# Changes to a minibinder against a glyoxalase-like domain

A tyrosine in a short helix marked the binding site on the target, a glyoxalase-like domain-containing protein from Mycobacteriales. The site also took in two target strands, against which a 66-residue minibinder was modelled. All structures and effects described here were computed by predicting complexes and comparing their interfaces, and none was measured.

Target sequence: MITEIRLQSNDGESTARFWSAIFNVPAEELGDGSWRITPAGGPTVVVDTARVWETISRYVDVTVAVDSGAPDRLRALGFEVSVDGSKAVDVNGCDNTVFLVQT

Starting binder: GLDIEAPPGVDVVIIIEYDEETNILTVRIYPVVGDDRYLVVEVPIDLDEDDDDFIVNIVIPLKANQ

Backbone model:
Amino acid sequence: MITEIRLQSNDGESTARFWSAIFNVPAEELGDGSWRITPAGGPTVVVDTARVWETISRYVDVTVAVDSGAPDRLRALGFEVSVDGSKAVDVNGCDNTVFLVQT
Amino acid sequence: GLDIEAPPGVDVVIIIEYDEETNILTVRIYPVVGDDRYLVVEVPIDLDEDDDDFIVNIVIPLKANQ
């Protein structure tokens, strides 16, 4: 199984909030602008704050299993989520598309 | 595009990094335990908009230890 995914983000705090809402787990700040989200039933997500070009984030998508509340949690924080709740984008951080597969 | 999933029965870490000096996006996949073998996918990022439709999709399976 995938136990950890490490990402680079232009705005590590924004990306950390994004993944925190996806998994409904608080993000931990690690110090030097890095963040960690440790869901009980999924991979740990580690976000390093780094300069990335916007076009890079377009080349990586993530498909992730979520609970039915994840789209609304993302919307409540102001993230863009598709009408059917099937995809979201962290436009301020990674700008990659995350596909949300509800169980 | 290219879909990346964990091999059956193997715990892996995925690291996604961009090197701005070379313009290469690197996706590294290595096991948590055992051999330090890496699967490395390197994607040259071309600022030209004529790049192929090469997208890496990281798939987190629904049946992986939820």

In the starting model, the binder's second strand paired with the target's N-terminal segment, M1 to Q8, and its fifth strand paired with target Y59 to T63. Binder Y18, L25, I45 and D51 lay against the region of the target helix, which included that tyrosine, Y59. In each round, a script applied three changes to the incumbent, the best design so far. Changes always refer to binder residues.

## The paired strands and their flanks

Round 1 made D11E, V56E and L62M. Binder D11 had hydrogen-bonded to the backbone of target M1 and touched T3, V56 had paired with target Y59 and D61, and L62 had rested on target A65 and T103. When these changes entered the binder, predicted affinity fell sharply. The variant could not be placed reliably. One possible cause was repulsion between the new E56 and target D61.

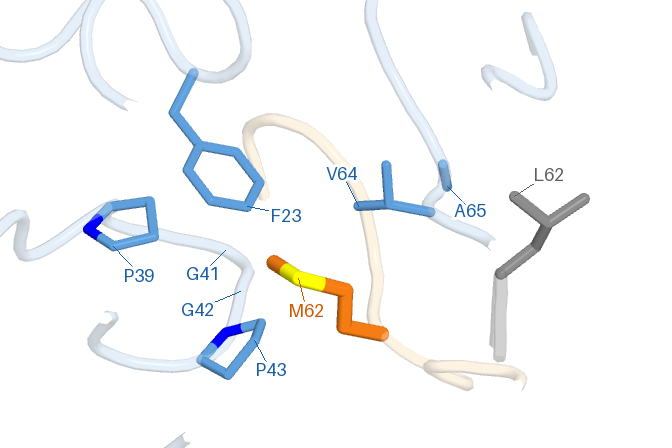
L62M overlaid on the earlier pose, with the old side chain gray, the new one orange and target residues, including P43, V64 and A65, blue. Each close-up shows one of several predicted models, with close polar atoms joined by dashes; only those that persist from model to model count as bonds in the text.

Round 2 introduced D11I, Y18I and Q66H. Binder D11 had contacted target M1 and T3, Y18 had bonded through its backbone to target Q8 while lying against W53 and I56, and Q66 had no regular partner. The computed consequence for complex formation was a large loss. No dependable pose emerged, although removing both a hydrogen-bonding side chain and an aromatic ring offered a plausible explanation.

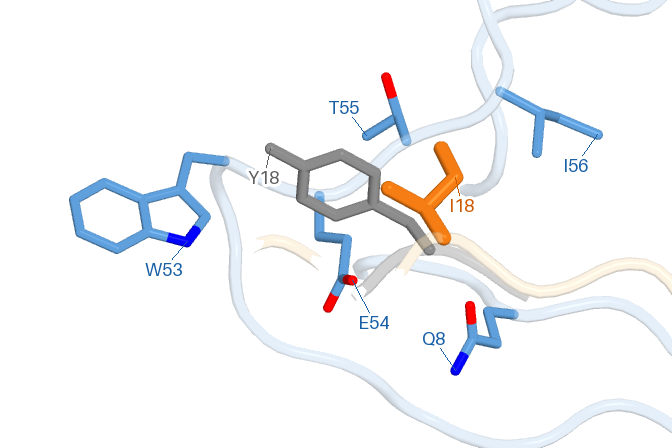
Y18I beside target Q8, W53, T55 and I56.

Round 3 combined V10A, I45Y and L62G. Binder V10 had shared a backbone hydrogen bond with target M1, I45 had touched target Y59, and L62 had covered target A65 and T103. With these changes applied, contact with the target was expected to weaken. The binder's position became uncertain. Glycine at 62 may have given up packing and loosened the loop, but its effect was not isolated.

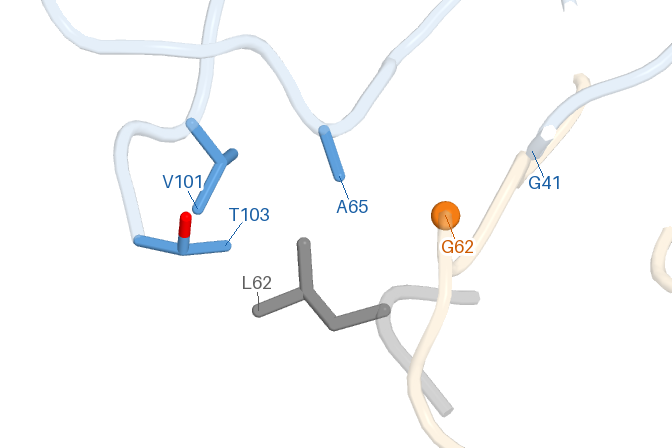
L62G overlaid on the earlier pose, near target G41, A65, V101 and T103.

Round 4 tested V10A, D46Y and I58N. Binder V10 had paired with target M1 and I58 with target D61 and T63, while D46 had made no lasting contact. With the incumbent as the baseline, the set greatly lowered predicted affinity. The model settled on no clear arrangement. Asparagine favors strands less than isoleucine does and may have disturbed the pairing at 58.

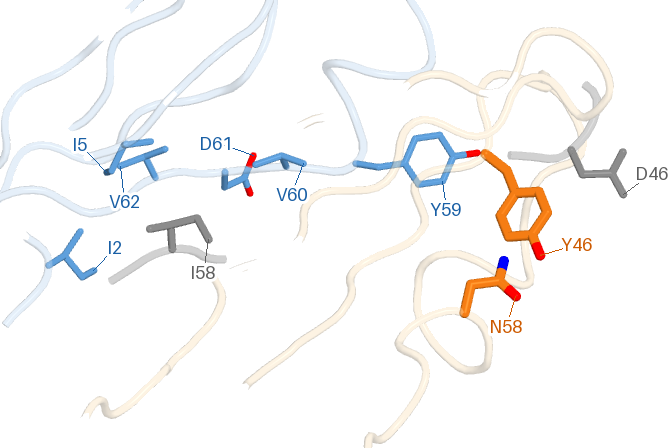
I58N and D46Y overlaid on the earlier pose, with target I2, I5 and Y59 to V62.

Round 5 made E17P, L25K and F54N. Binder E17 had lain against target Q8 and L25 against target I56, and F54 had grazed target Y59. By prediction, the changes left the binder holding the target much less tightly. New contacts could not be assigned. Proline lacks the backbone amide hydrogen used in sheets, and lysine brought charge to a hydrophobic contact, so either could have contributed.

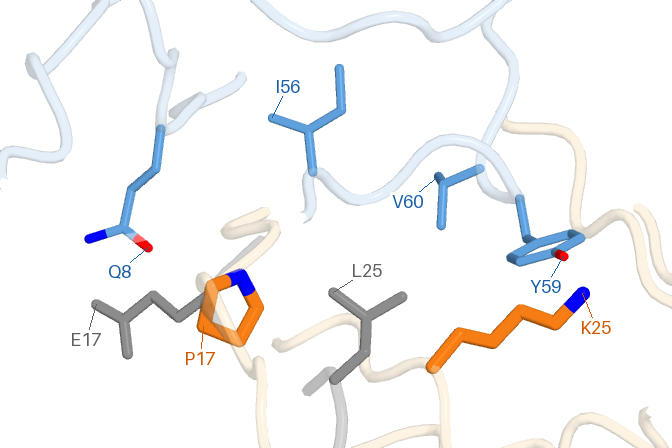
L25K and E17P with target Q8, I56, Y59 and V60.

Round 6 brought V32F, D46P and I58T. Binder V32 had touched target T3, D46 had lacked a steady partner, and I58 had paired with target D61 and T63. What the changes did to modelled binding was weaken it severely. No trustworthy complex resulted. Proline may have distorted the fourth strand, or threonine may have been too polar for position 58.

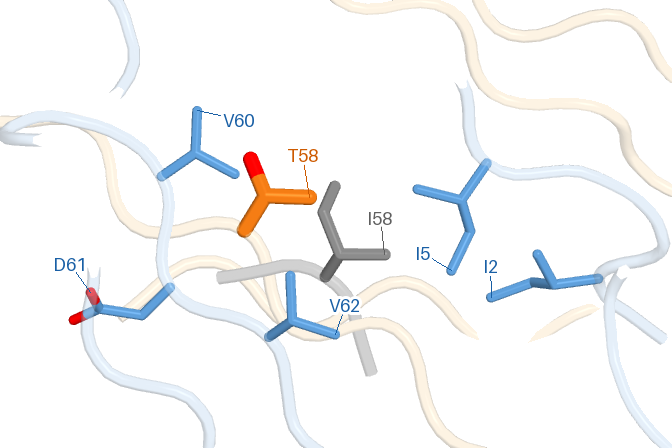
I58T among target I2, I5, V60, D61 and V62.

## The C-terminal loop and hydrophobic strand contacts

Round 7 introduced I45Y, L62P and K63P. Binder I45 had touched target Y59, L62 had rested on target A65 and T103, and K63 had made no persistent contact. When these changes were put in, predicted affinity rose, and the variant became the incumbent.

Binder P62 kept the leucine's partners, P63 reached target G41, and Y45 only brushed target W53. Elsewhere, binder I16 gained target I56 and L25 gained target T55 and Y59, while Y18 lost its packing against target I56 and D51 its packing against target Y59. Prolines restrict backbone motion and may have held the loop in a suitable shape. I45Y had also appeared in the unsuccessful third round, so it did not ensure a gain.

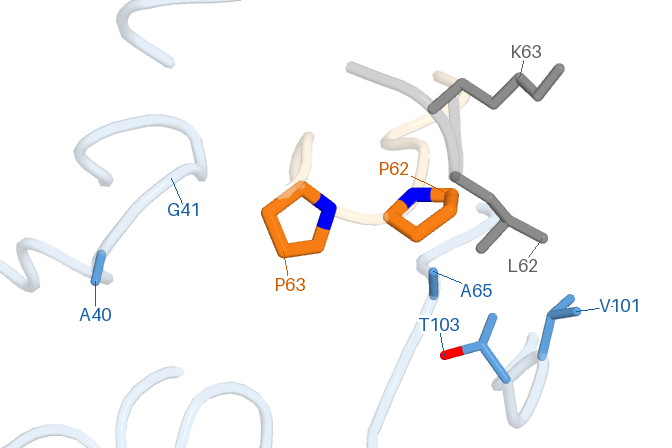
L62P and K63P beside target A40, G41, A65 and T103.

Round 8 tested G1R, V10A and I60V. Binder G1 had no regular partner, and V10 had paired with target M1. Binder I60 had sat among target I5, W19, P43, V62 and V64, with backbone bonds to T63 and A65. The predicted result for complex formation was a loss.

Binder A10 kept its backbone bond and R1 skimmed target F99. Of the target partners at position 60, valine retained only P43, V64 and the bond to T63. The shorter side chain probably underfilled this hydrophobic pocket.

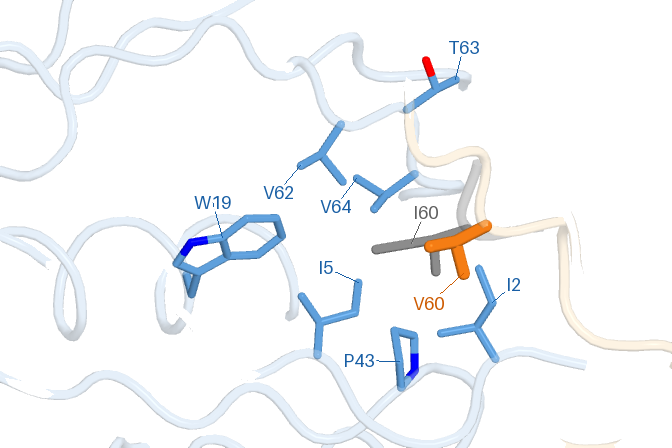
I60V with target I5, W19, P43, V62 and V64.

Round 9 combined L25M, V56Y and I58V. Binder L25 had contacted target T55, I56 and Y59, while V56 and I58 had paired with the target backbone from Y59 to T63. Relative to the incumbent, computed affinity dropped steeply. The backbone bonds survived, but M25 now touched target I56 and V60. Binder Y45 gained target I56 as I16 lost it, and Y18 lost target V52 and T55. Intact strand pairing apparently could not compensate for altered packing around the helix.

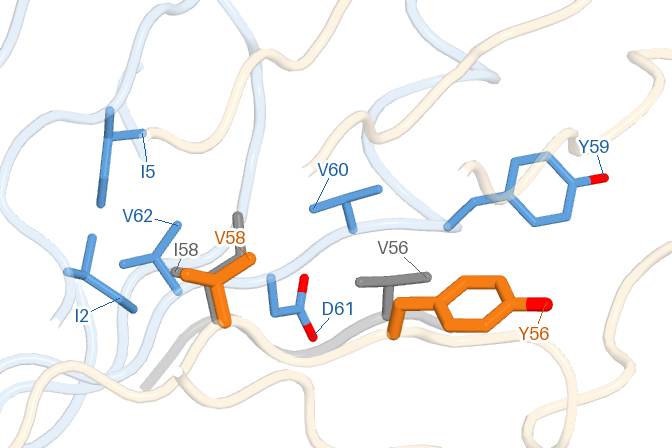
I58V and V56Y alongside target I2, I5 and Y59 to V62.

Round 10 made V12Q, I14E and I60L. Binder V12 and I14 had paired with the target's N-terminal segment and both pressed against its I2, while I60 had filled the pocket containing target W19. The changes were predicted to leave the binder far less tightly bound. Its placement was unresolved. Polar side chains next to target I2 were a likely liability, and the effect of leucine at 60 could not be separated from theirs.

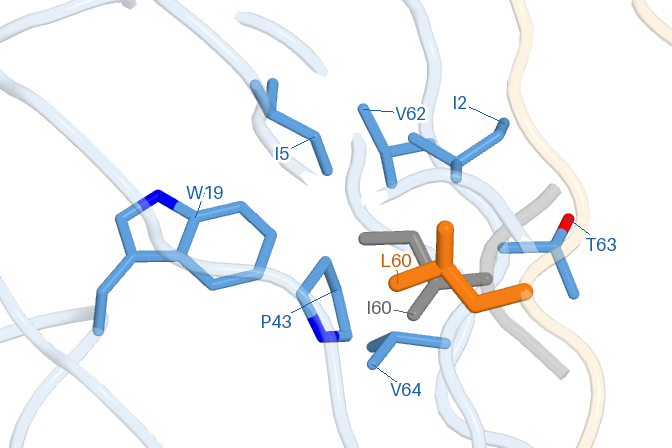
I60L with target I2, I5, W19, P43 and V64.

## The target helix and the rim of the site

Round 11 introduced I29V, P44K and I55T. Binder I29 had made no lasting target contact, P44 had grazed target Y59, and I55 had lain against target D61. The effect on modelled binding was to strengthen it, and all three changes were carried forward.

Neither V29 nor K44 engaged the target steadily, but the binder's new T55 rested on target Y59. Binder Y45 and L47 also gained that tyrosine, and L47 reached target T55. Binder V43 lost target Y59, and E17 lost target Q8. The gain may have reflected better enclosure of the tyrosine ring, although no single change could be credited.

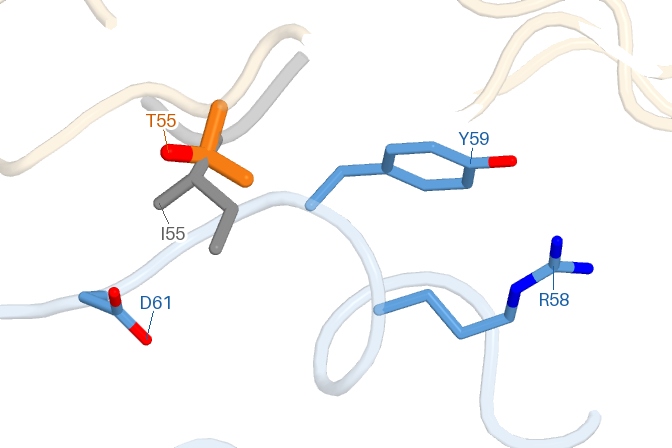
I55T near target R58, Y59 and D61.

Round 12 tested D3P, V32K and D53Q, all at positions without steady target contacts in the incumbent. When they entered the binder, predicted affinity fell heavily. No reliable pose was obtained, and the former contacts did not explain the result. Proline in the first strand may have disrupted the binder's own fold.

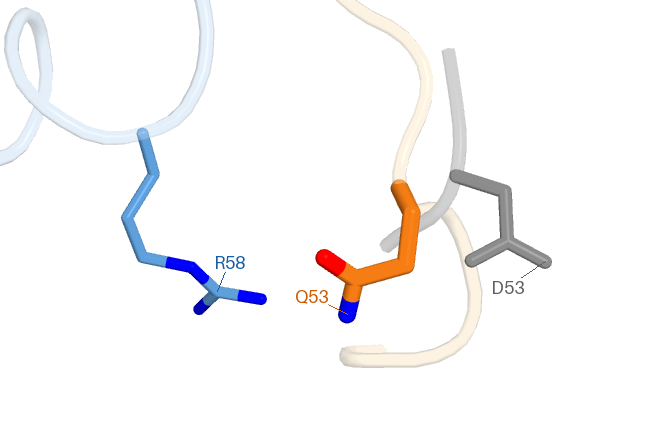
D53Q beside target R58.

Round 13 made D11S, V12F and I16M. Binder D11 and V12 had engaged target M1 and T3, and I16 had paired with target R6 while touching L7 and I56. The computed consequence for the complex was a large loss. The model could not position the variant with confidence. Replacing two β-branched residues with longer ones may have crowded the interface or destabilized the second strand.

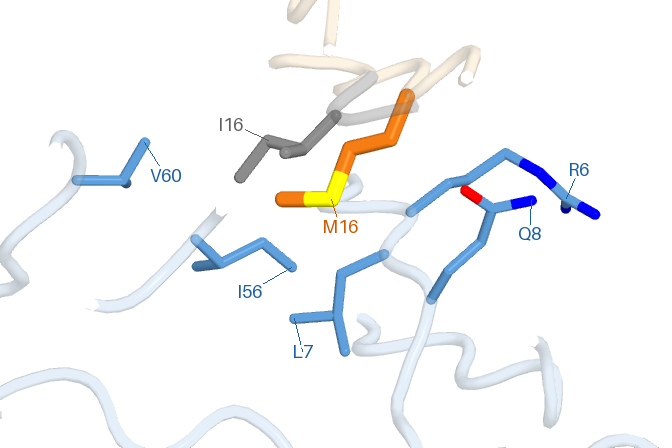
I16M overlaid on the earlier pose, with target R6, L7, Q8, I56 and V60.

Round 14 combined P31I, V32K and D53Q. None of the original residues had contacted the target consistently. With these changes applied, binding was expected to strengthen, and the variant replaced the incumbent.

Binder I31 had no steady partner, K32 only brushed target T3, and Q53 only brushed target Y59, so direct contacts explained little. Round 12 had shared V32K and D53Q, which tied the difference between the two variants to D3P, P31I or both. Adding a strand proline in one case and removing one in the other suggested an effect on the binder's sheet.

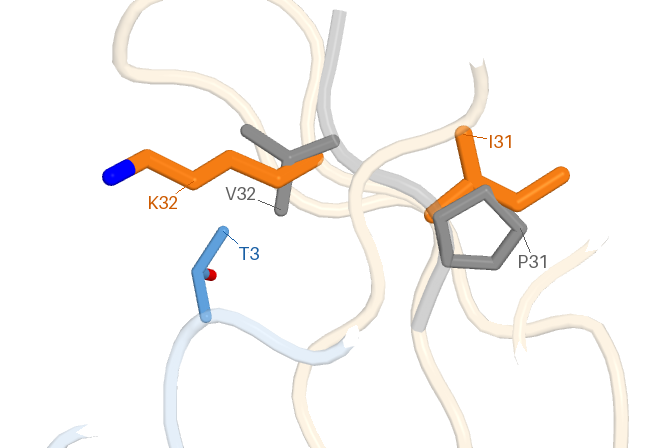
V32K and P31I with target T3.

Round 15 brought Y45F, D51I and Q66M. Binder Y45 had rested on target Y59, D51 had lightly touched it, and Q66 had no regular partner. Against the incumbent baseline, the set lowered predicted affinity substantially. Both F45 and I51 lay against target Y59, and M66 remained unengaged, so the contacts did not account for the loss. The tyrosine hydroxyl or the aspartate may have mattered for solvation or loop shape.

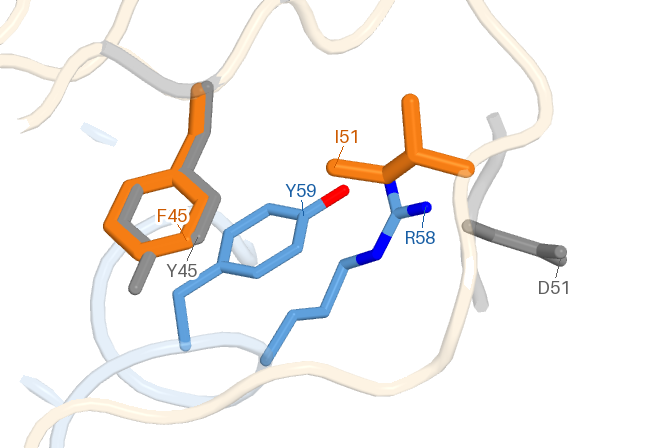
Y45F and D51I beside target R58 and Y59.

## The second and fifth strands and nearby loops

Round 16 introduced I16Y, D51G and P61A. Binder I16 had paired with target R6 and touched I56, while D51 and P61 had grazed target Y59 and A65, respectively. In the prediction, the changes left the binder much more loosely bound. It adopted a different pose, with Y16 and A61 disengaged and G51 skimming target M1. Tyrosine may have been too bulky for the space between the target's strand and helix.

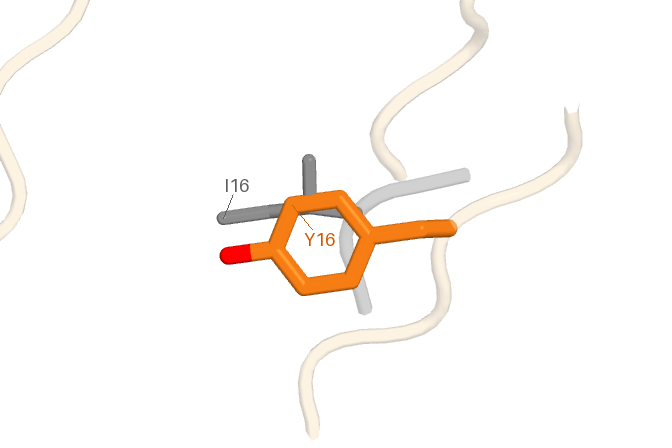
I16Y with the old binder overlaid on the new pose and no target residue near enough to draw.

Round 17 made A6I, V59F and P63D. Binder A6 had touched target M1, V59 had brushed target I2 and T63, and P63 had rested on target G41. What these changes did to computed binding was weaken it greatly. The pose changed, leaving I6 and D63 without steady contacts, while binder F59 paired with target Y59 and lay against Y59 and D61. The larger side chains or the loss of proline may have disfavored the original strand alignment.

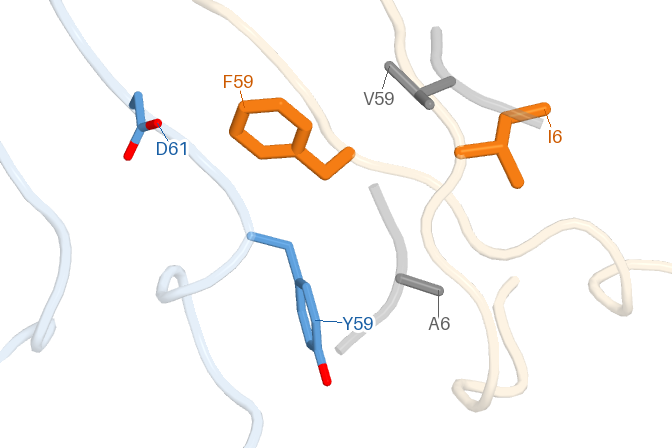
V59F and A6I with target Y59 and D61, the old binder overlaid on the new pose.

## The whole interface

The best design came from round 14, and its predicted binding was far better than that of the starting binder. It carried I29V, P31I, V32K, P44K, I45Y, D53Q, I55T, L62P and K63P, and its interface was modelled with confidence.

Final binder: GLDIEAPPGVDVVIIIEYDEETNILTVRVYIKVGDDRYLVVEVKYDLDEDDDQFTVNIVIPPPANQ

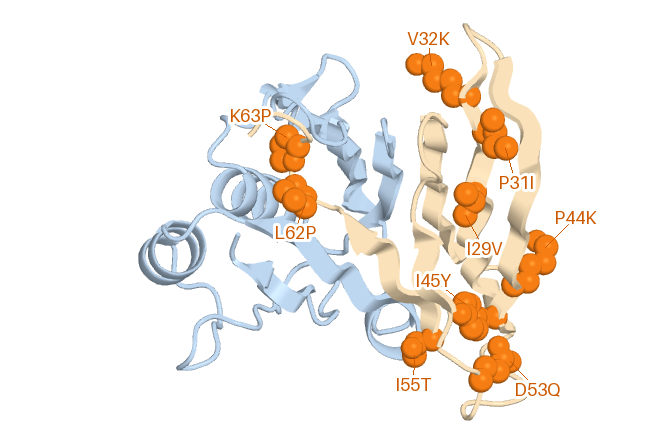
The final complex, with the target pale blue, the binder pale orange and side chains that differ from the start shown as orange spheres.

The predictions favored a binder that paired with both target strands through compact, β-branched hydrophobic residues. Binder V12, I14 and I16 followed the target's N-terminal segment, supported by a hydrogen bond from D11 to target M1 and a salt bridge from R37 to target E4. Binder V56, I58 and I60 followed the other strand, with isoleucine at 60 filling the pocket at target W19 more fully than valine.

Around the target helix and its Y59, the favored binder used tyrosines at 18 and 45, leucines at 25 and 47, and threonine at 55. Prolines at 62 and 63 suited the loop facing target G41, A65 and T103.

The predictions disfavored variants with new prolines in strands, polar residues at binder positions 12, 14, 25, 56 or 58, or bulkier ones at 12, 16, 56 or 59. A more hydrophobic surface beside target Y59 was not sufficient for a gain. Because every round changed several residues, these preferences remained inferences from combinations.